# Substitutions in a minibinder against a universal stress protein

The target was a universal stress protein from Cyanobacteriota.

Target sequence: MFFQQILVALNRSPLADRVFDRTLDLVENRPVSLKFLHFIAGPIAGRSPSFGNVGLSPLSPQTSPMPADLLVDRTLTEARQWLETYLEKAKQRGIWAEGECNIGEPGFWICELARKWDVDLIIVGRRGRQGIEEAVLGSVSNYVVHHAPCSVLAIQGKSA

Starting binder sequence: MKEYEIIYFKVGKNKYKPYKIDYGEVSLEEREELLDAILKDPKKFEELLKSPKFKKVIEEIKQ

A model of the two together, with the target as the first chain:
């Protein structure tokens, strides 16, 4: 099997470092193609109505004011910079990976990109809960597990 | 609390079998064999599940 393509979802959460480290351990010394994804979810509940949902969801209004467009640009720039810190860490370990940061519903787009890129494995984090007998998936990882075109590895962070 | 990962193996259209993997019970050599099966050949993973040594560290999660 000479082409193995792995898609890794990273969110700005306490689990990001764990998901990243585990991924690197998994692919070290293996001929795989690695792509890290980070999606900025749509507008957070509680945002001012005056901003609207410009470019942050599939239902973005077209009449958005100029400040909303600037907010989207700044948010994407910050997210890409954050993701790039992980790509640099991978490079330091001799592992080359691509990164993609975009706006959209994460679960849906993770699955769509997995289909487009013919991904063999999706890696996601799952939220660990102390004292819970079963794993509790976040909404994104739950969506991915039920809609992915391939197998899914859910990495749990260590509880204190 | 045990540290574990869950692999959801795709076994058909919209059908997945979840397995819990307990890394504390595997040797480094067994870990490499498991990773090779996960990455290279999902059918090899099913063969590993028949092996007595991996039945101790891999548990199918009932739905």
């Amino acid at each position: 099997m000479f082409f193995q393509q792995i898609l890794v979802a990273l969110n700005r959460s306490p689990l990001a470092d764990r998901v990243f480290d585990r991924t690197l351990d998994l692919v070290e010394n293996r001929p795989v193609s690695l792509k890290f994804l980070h999606f900025i979810a749509g507008p957070i509940a509680g945002r001012s109505p005056s901003f609207g949902n410009v470019g942050l969801s599939p239902l973005s209004p077209q009449t958005s004011p100029m400040p909303a467009d600037l907010l989207v640009d700044r948010t994407l720039t910050e997210a890409r910079q954050w993701l790039e810190t992980y790509l640099e860490k991978a490079k330091q370990r001799g592992i080359w990976a691509e990164g993609e940061c975009n706006i959209g519903e994460p679960g849906f787009w993770i699955c769509e990109l997995a289909r487009k890129w013919d991904v063999d494995l999706i890696i996601v984090g799952r939220r660990g809960r102390q004292g819970i007998e079963e794993a509790v998936l976040g909404s994104v990882s739950n969506y991915v597990v039920h809609h992915a075109p391939c197998s899914v590895l859910a990495i749990q962070g260590k509880s204190a | 609390m045990k540290e574990y990962e869950i692999i959801y193996f795709k076994v058909g259209k919209n059908k997945y079998k979840p397995y819990k993997i307990d890394y504390g019970e595997v040797s480094l050599e067994e870990r490499e064999e498991l990773l090779d099966a996960i990455l290279k050949d999902p059918k090899k993973f099913e063969e590993l599940l028949k092996s007595p040594k991996f039945k101790k560290v891999i548990e199918e999660i009932k739905q």

All structures and binding effects described here were computed, and only experiments could confirm them.

## 1. K10V+R31N+L39D

K10V+R31N+L39D came out far behind the starting design in the prediction and was discarded. The variant could not be placed reliably on the target. Binder Leu39 had rested against target Leu26 and Arg30, and binder Lys10 against target Pro149 and Cys150. Putting a charged aspartate beside a leucine was plausibly costly, although the substitutions were not tested separately.

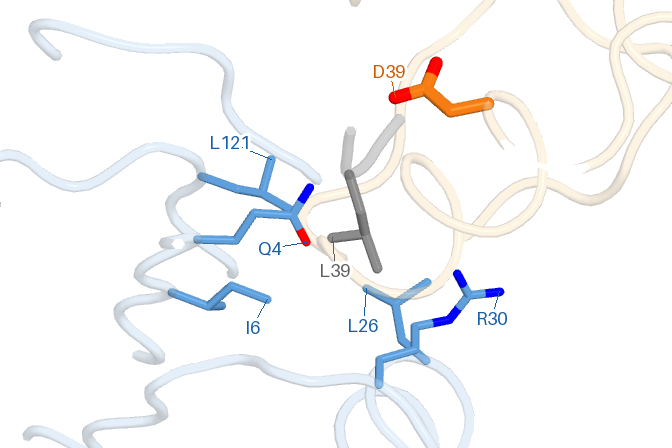
L39D on the earlier pose, with the old side chain gray, the new one orange, and target residues including Leu26 and Arg30 blue. Only one of the repeated predictions is pictured each time, with dashes for its possible hydrogen bonds; some don't hold up in repeat predictions, and the text doesn't count them.

## 2. L39I

L39I alone improved predicted binding, and this variant became the working design. Binder Ile39 kept leucine's contacts with target Leu26 and Arg30, reached Met1 and Phe3, and formed backbone hydrogen bonds with Phe2 and Phe3. Isoleucine branches closer to the backbone than leucine, a shape that apparently helped seat the binder's first helix against the target's N-terminus.

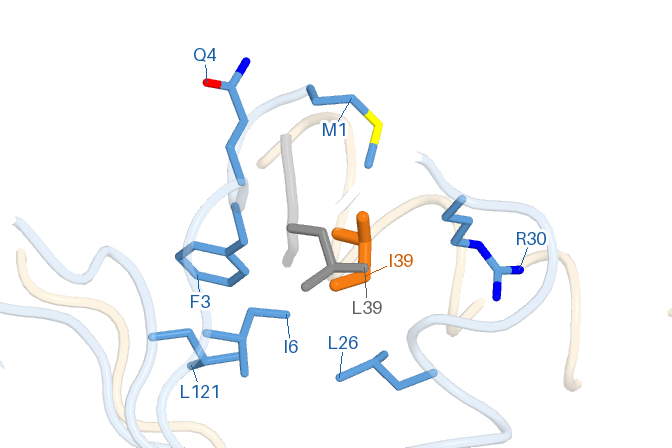
L39I beside target Met1, Phe3, Leu26 and Arg30.

## 3. I7L+K15T+I39L

Predicted binding was essentially unchanged by I7L+K15T+I39L, so the working design stayed. In the binder's first strand, Leu7 touched target Leu153 as isoleucine had, while binder position 15 made no lasting contact. The binder shifted, taking Leu39 to target Gln4, Ile6, Asp120 and Leu121. This alternative packing may have offset the lost N-terminal bonds.

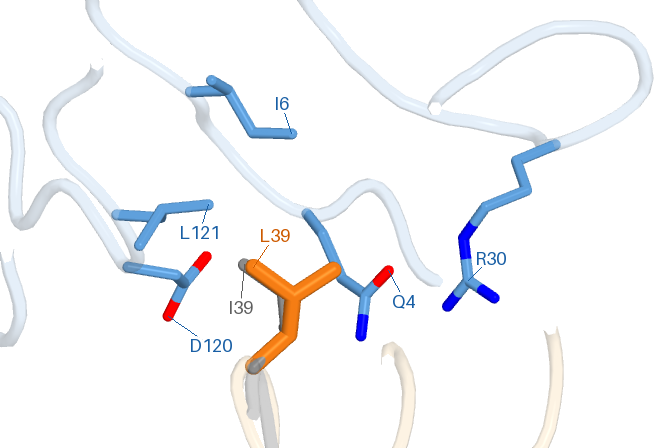
I39L near target Gln4, Ile6, Asp120 and Leu121, with the old binder overlaid on the new pose.

## 4. I38L+P42Q+K56N

I38L+P42Q+K56N was predicted to be helpful and was carried forward. In the first helix, binder Leu38 settled against target Leu26, which isoleucine had only grazed. Binder Gln42 gave up proline's contact with target Phe2, but binder Lys40 now met that ring, and binder Asp41 gained a backbone hydrogen bond with target Met1. Binder position 56 stayed out of contact. A better fit around the helix end was a plausible cause.

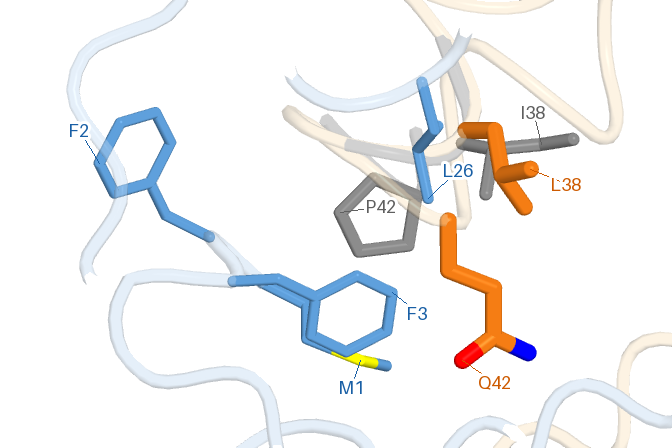
I38L+P42Q beside target Met1, Phe2, Phe3 and Leu26.

## 5. E3L+Y8P+E32Q

The predicted effect of E3L+Y8P+E32Q was strongly negative, and the variant was dropped with no dependable pose. Binder Tyr8 had covered target Val145 and Val152 and paired with the Val152 backbone. Proline lacks an amide hydrogen and fits strands poorly, so it probably disrupted this pairing. Binder Glu3 and Glu32 also lost the charges behind their salt bridges to target Arg18 and Arg30.

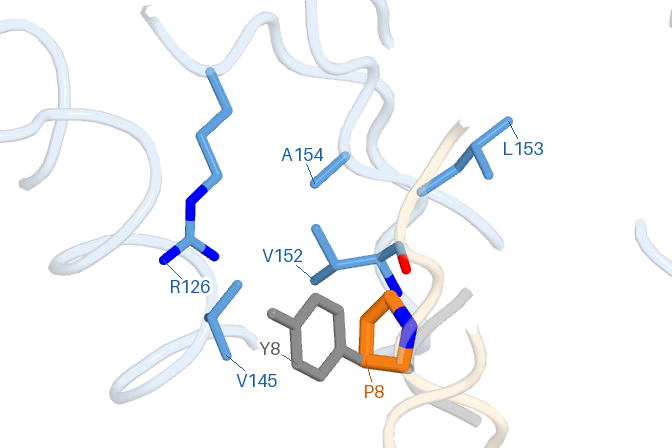
Y8P on the earlier pose, near target Val145 and Val152.

## 6. L35F+D36Y+I39V

L35F+D36Y+I39V reduced predicted binding and was not kept. Binder Tyr36 lost aspartate's salt bridge to target Arg30. The pose moved, with binder Phe35 spreading over a patch including target Ile6, Leu26 and Val32, and binder Val39 leaving target Phe3 for Gln4, Asp120 and Leu121. The added hydrophobic contact seemingly could not repay the lost salt bridge and backbone bonds.

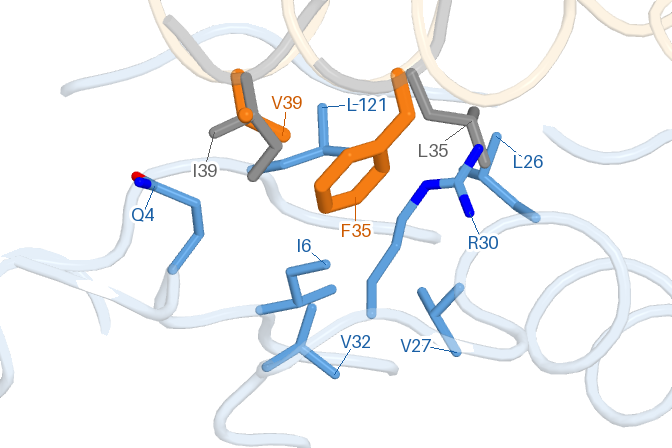
L35F+I39V near target Ile6, Leu26, Val32 and Leu121, with the old binder overlaid on the new pose.

## 7. I7K+Y16H+I39E

With I7K+Y16H+I39E, predicted binding fell sharply, and the working design stood. No trustworthy complex emerged. Binder Ile7 had lain against target Leu153, and binder Ile39 against target Phe3 and Leu26, nonpolar surfaces likely to disfavor charged replacements. The hydrogen bond from binder Tyr16 to the backbone of target Ala148 may also have suffered.

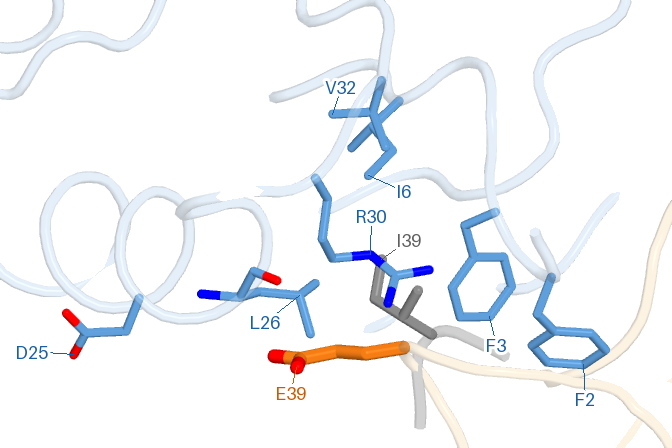
I39E with target Phe3, Asp25, Leu26 and Arg30.

## 8. L35Y+L38I+K40N+Q42P

L35Y+L38I+K40N+Q42P came out about level in the prediction and was not adopted. Binder Tyr35 retained the packing against target Asp25 and Leu26 and added a hydrogen bond to Arg22. Binder Ile38 and Pro42 met target Phe3 and Phe2, respectively, but binder Asn40 only brushed the N-terminus, and the backbone bond to target Met1 disappeared. Gains and losses appeared to cancel.

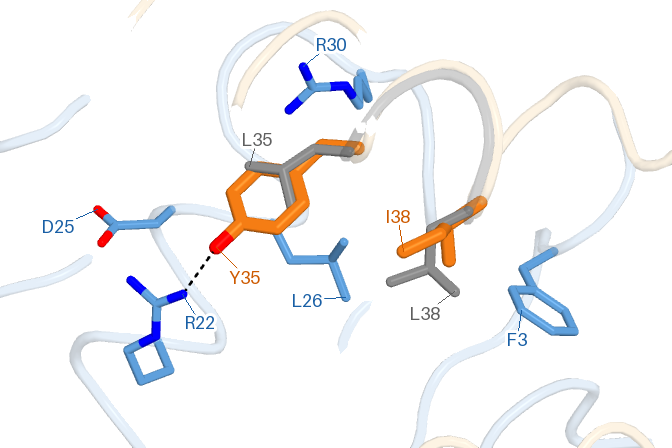
L35Y+L38I beside target Phe3, Arg22, Asp25 and Leu26.

## 9. K2E+Y4F+K40R

K2E+Y4F+K40R was predicted to be harmless but offered no gain, and was set aside. Binder Phe4 preserved tyrosine's backbone pairing with target Gln156 and also touched Arg126 and Glu134, suggesting that the hydroxyl was dispensable. Binder Arg40 added a backbone bond to target Phe2, while binder Glu2 brought a potentially repulsive charge near target Glu134.

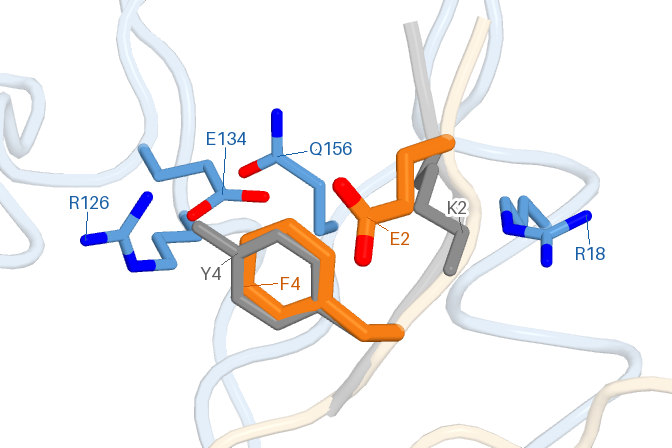
K2E+Y4F near target Arg126, Glu134 and Gln156.

## 10. I7F+L38E+D41H

The prediction put I7F+L38E+D41H far behind, and it was rejected. Binder Phe7 reached beyond target Leu153 to Phe3 and Leu121. However, binder Glu38 largely lost leucine's packing against target Leu26, and binder His41 traded the backbone bond with target Met1 for contact with Phe2. A carboxylate beside nonpolar residues may have been costly, and the larger ring's extra contacts did not necessarily mean a better fit.

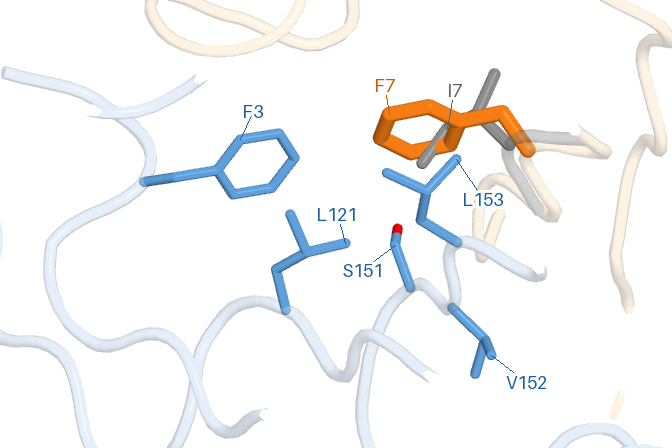
I7F among target Phe3, Leu121 and Leu153.

## 11. M1V+E5S+Y16I

M1V+E5S+Y16I left predicted binding about the same and was not retained. Binder Ser5 touched target Ile155 as glutamate had, and binder Val1 leaned on target Lys158. In the second strand, binder Ile16 exchanged tyrosine's hydrogen bond to target Ala148 for packing against Val145. Nonpolar contact may thus have compensated for a polar one.

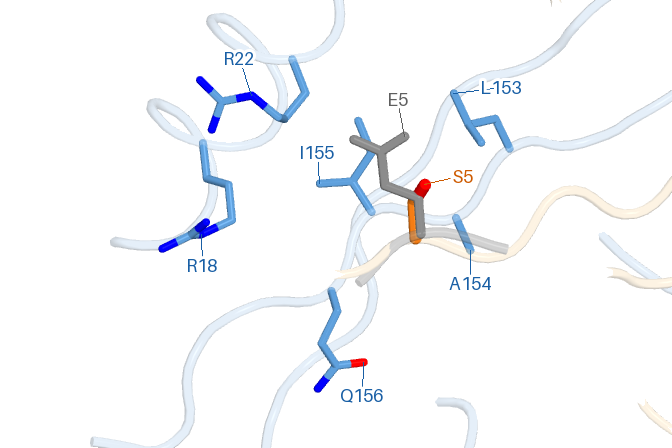
E5S near target Arg22, Leu153 and Ile155.

## 12. D22N+Y23L+L35N+K40N

D22N+Y23L+L35N+K40N had a positive predicted effect and became the working design. Binder Asn35 kept leucine's contact with target Leu26 while hydrogen bonding to Arg22 and Asp25, including the Asp25 backbone. An amide both donates and accepts hydrogen bonds, which probably suited this mixed-charge patch.

The credit could have been shared, since binder Leu23 gained packing against target Arg22 and binder Asn40 a backbone bond with target Phe2. Binder position 22 remained out of contact.

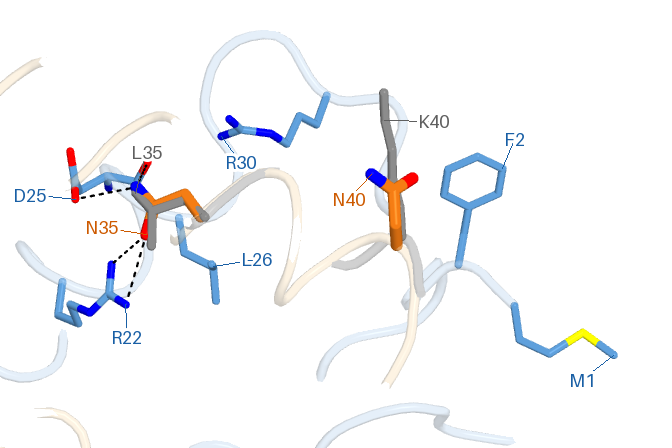
L35N+K40N beside target Phe2, Arg22, Asp25 and Leu26.

## 13. E5Y+I7F+Y16L

E5Y+I7F+Y16L was predicted to be harmful and was discarded. Binder Tyr5 kept glutamate's packing partners but lost its salt bridge to target Arg22. Binder Leu16 still touched target Val145 but lacked tyrosine's hydrogen bonds to the Val145 and Ala148 backbones. Binder Phe7 added contact with target Ser151. Because variant 11 had tolerated replacing binder Glu5 and Tyr16, the added aromatic bulk may have mattered alongside the polar losses.

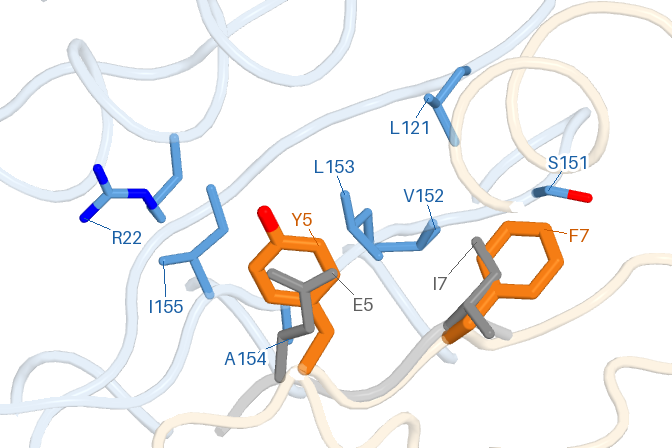
E5Y+I7F near target Arg22, Ser151, Leu153 and Ile155.

## 14. I61L

I61L was neutral in the prediction, leaving the working design as it was. Neither side chain made lasting contact with the target from this position near the binder's C-terminus, consistent with a conservative exchange having little effect.

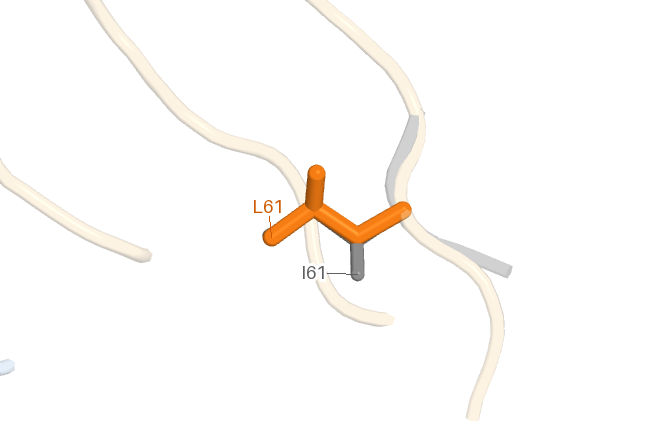
I61L, with no target residue near enough to show.

## 15. E5R+K10R+N14Q+Y16M

Predicted binding was greatly reduced by E5R+K10R+N14Q+Y16M, which yielded no credible pose and was dropped. Binder Arg5 reversed the charge that had paired with target Arg22, making repulsion a likely contributor. Binder Met16 lacked tyrosine's hydrogen-bonding hydroxyl, and replacing binder Lys10 may have disturbed contacts along target Ala148 to Ser151. Binder Asn14 had only skimmed target His146.

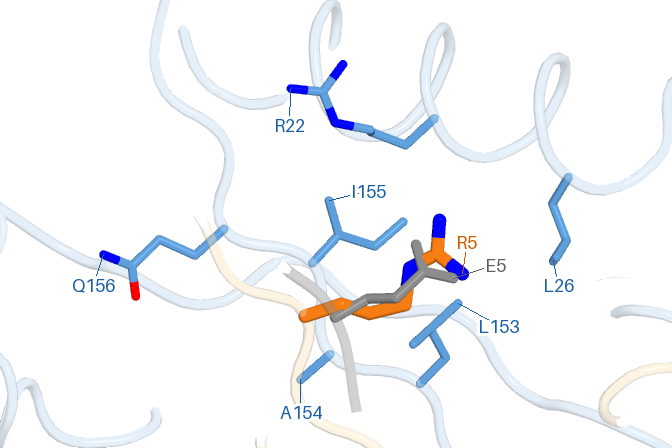
E5R with target Arg22, Leu153 and Ile155.

## 16. K17E+E46K+L49A

K17E+E46K+L49A came out ahead in the prediction and was carried forward. Binder position 17, in the second strand, and positions 46 and 49, in the second helix, had no persistent target contact before or after. Elsewhere, binder Ile39 gained packing against target Phe3, while hydrogen bonds to target Val145 and Met1 were lost. The contacts did not clearly explain the improvement.

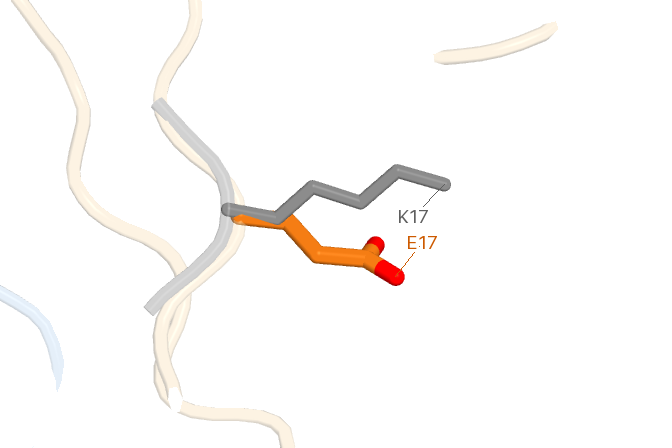
K17E, with no target residue close enough to appear.

## 17. R31M+N35L+I39L+N40K

R31M+N35L+I39L+N40K made little difference to predicted binding and was not kept. The binder shifted, its Met31 meeting target Phe3 and Leu26 and its Leu35 meeting Phe3, while its residues 39 and 40 lay out of contact. Binder Arg31's salt bridge to target Asp25 vanished, as did binder Asn35's hydrogen bonds. The new hydrophobic packing apparently made up the difference.

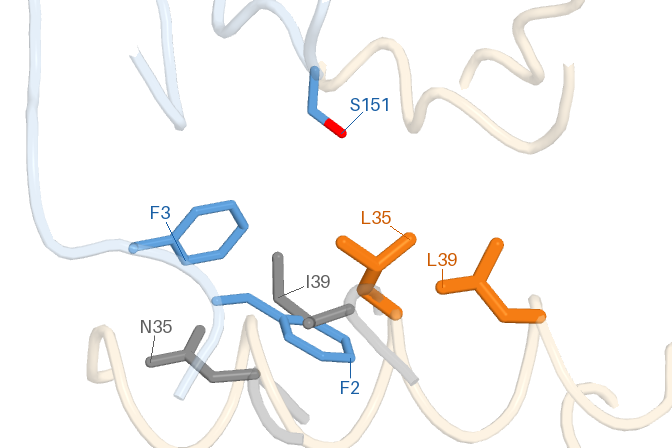
N35L+I39L with target Phe2, Phe3 and Ser151, the old binder overlaid on the new pose.

## The resulting design

Variant 16 was the best overall and came out far ahead of the starting design in the prediction. It combined L39I, I38L+P42Q+K56N, D22N+Y23L+L35N+K40N and K17E+E46K+L49A, and its interface was modelled with confidence.

Final binder sequence: MKEYEIIYFKVGKNKYEPYKINLGEVSLEEREELNDALINDQKKFKELAKSPKFKNVIEEIKQ

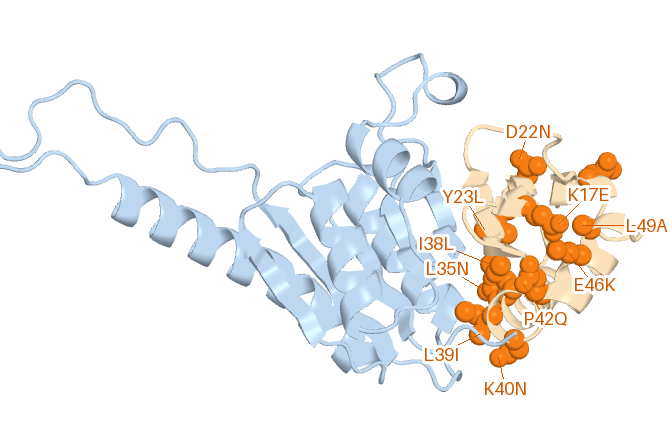
The final complex, with the target pale blue, the binder pale orange and side chains that differ from the start as orange spheres.

## What the predictions favored

The predictions favored a binder strand whose positions 4, 6 and 8 paired with the backbone of target Gln156, Ala154 and Val152. Along it, they accepted tyrosine or phenylalanine at position 4 and isoleucine or leucine at position 7, with binder Tyr8 covering target Val145. The binder's acidic residues met the target's arginines: Glu3 with Arg18, Glu5 with Arg22, and Glu32 and Asp36 with Arg30, although serine was tolerated at position 5.

On the binder's first helix, the favored combination placed nonpolar Leu38 and Ile39 against target Leu26, with Ile39 also reaching target Phe3, and polar Asn35 between target Arg22 and Asp25. Only L39I was isolated as a predicted gain, and leucine there fared comparably in combinations that shifted the pose.

The features to avoid, all inferred from variants with several substitutions, were acidic residues at binder positions 38 and 39, proline in the pairing strand, lysine or phenylalanine at position 7, and arginine or tyrosine at position 5.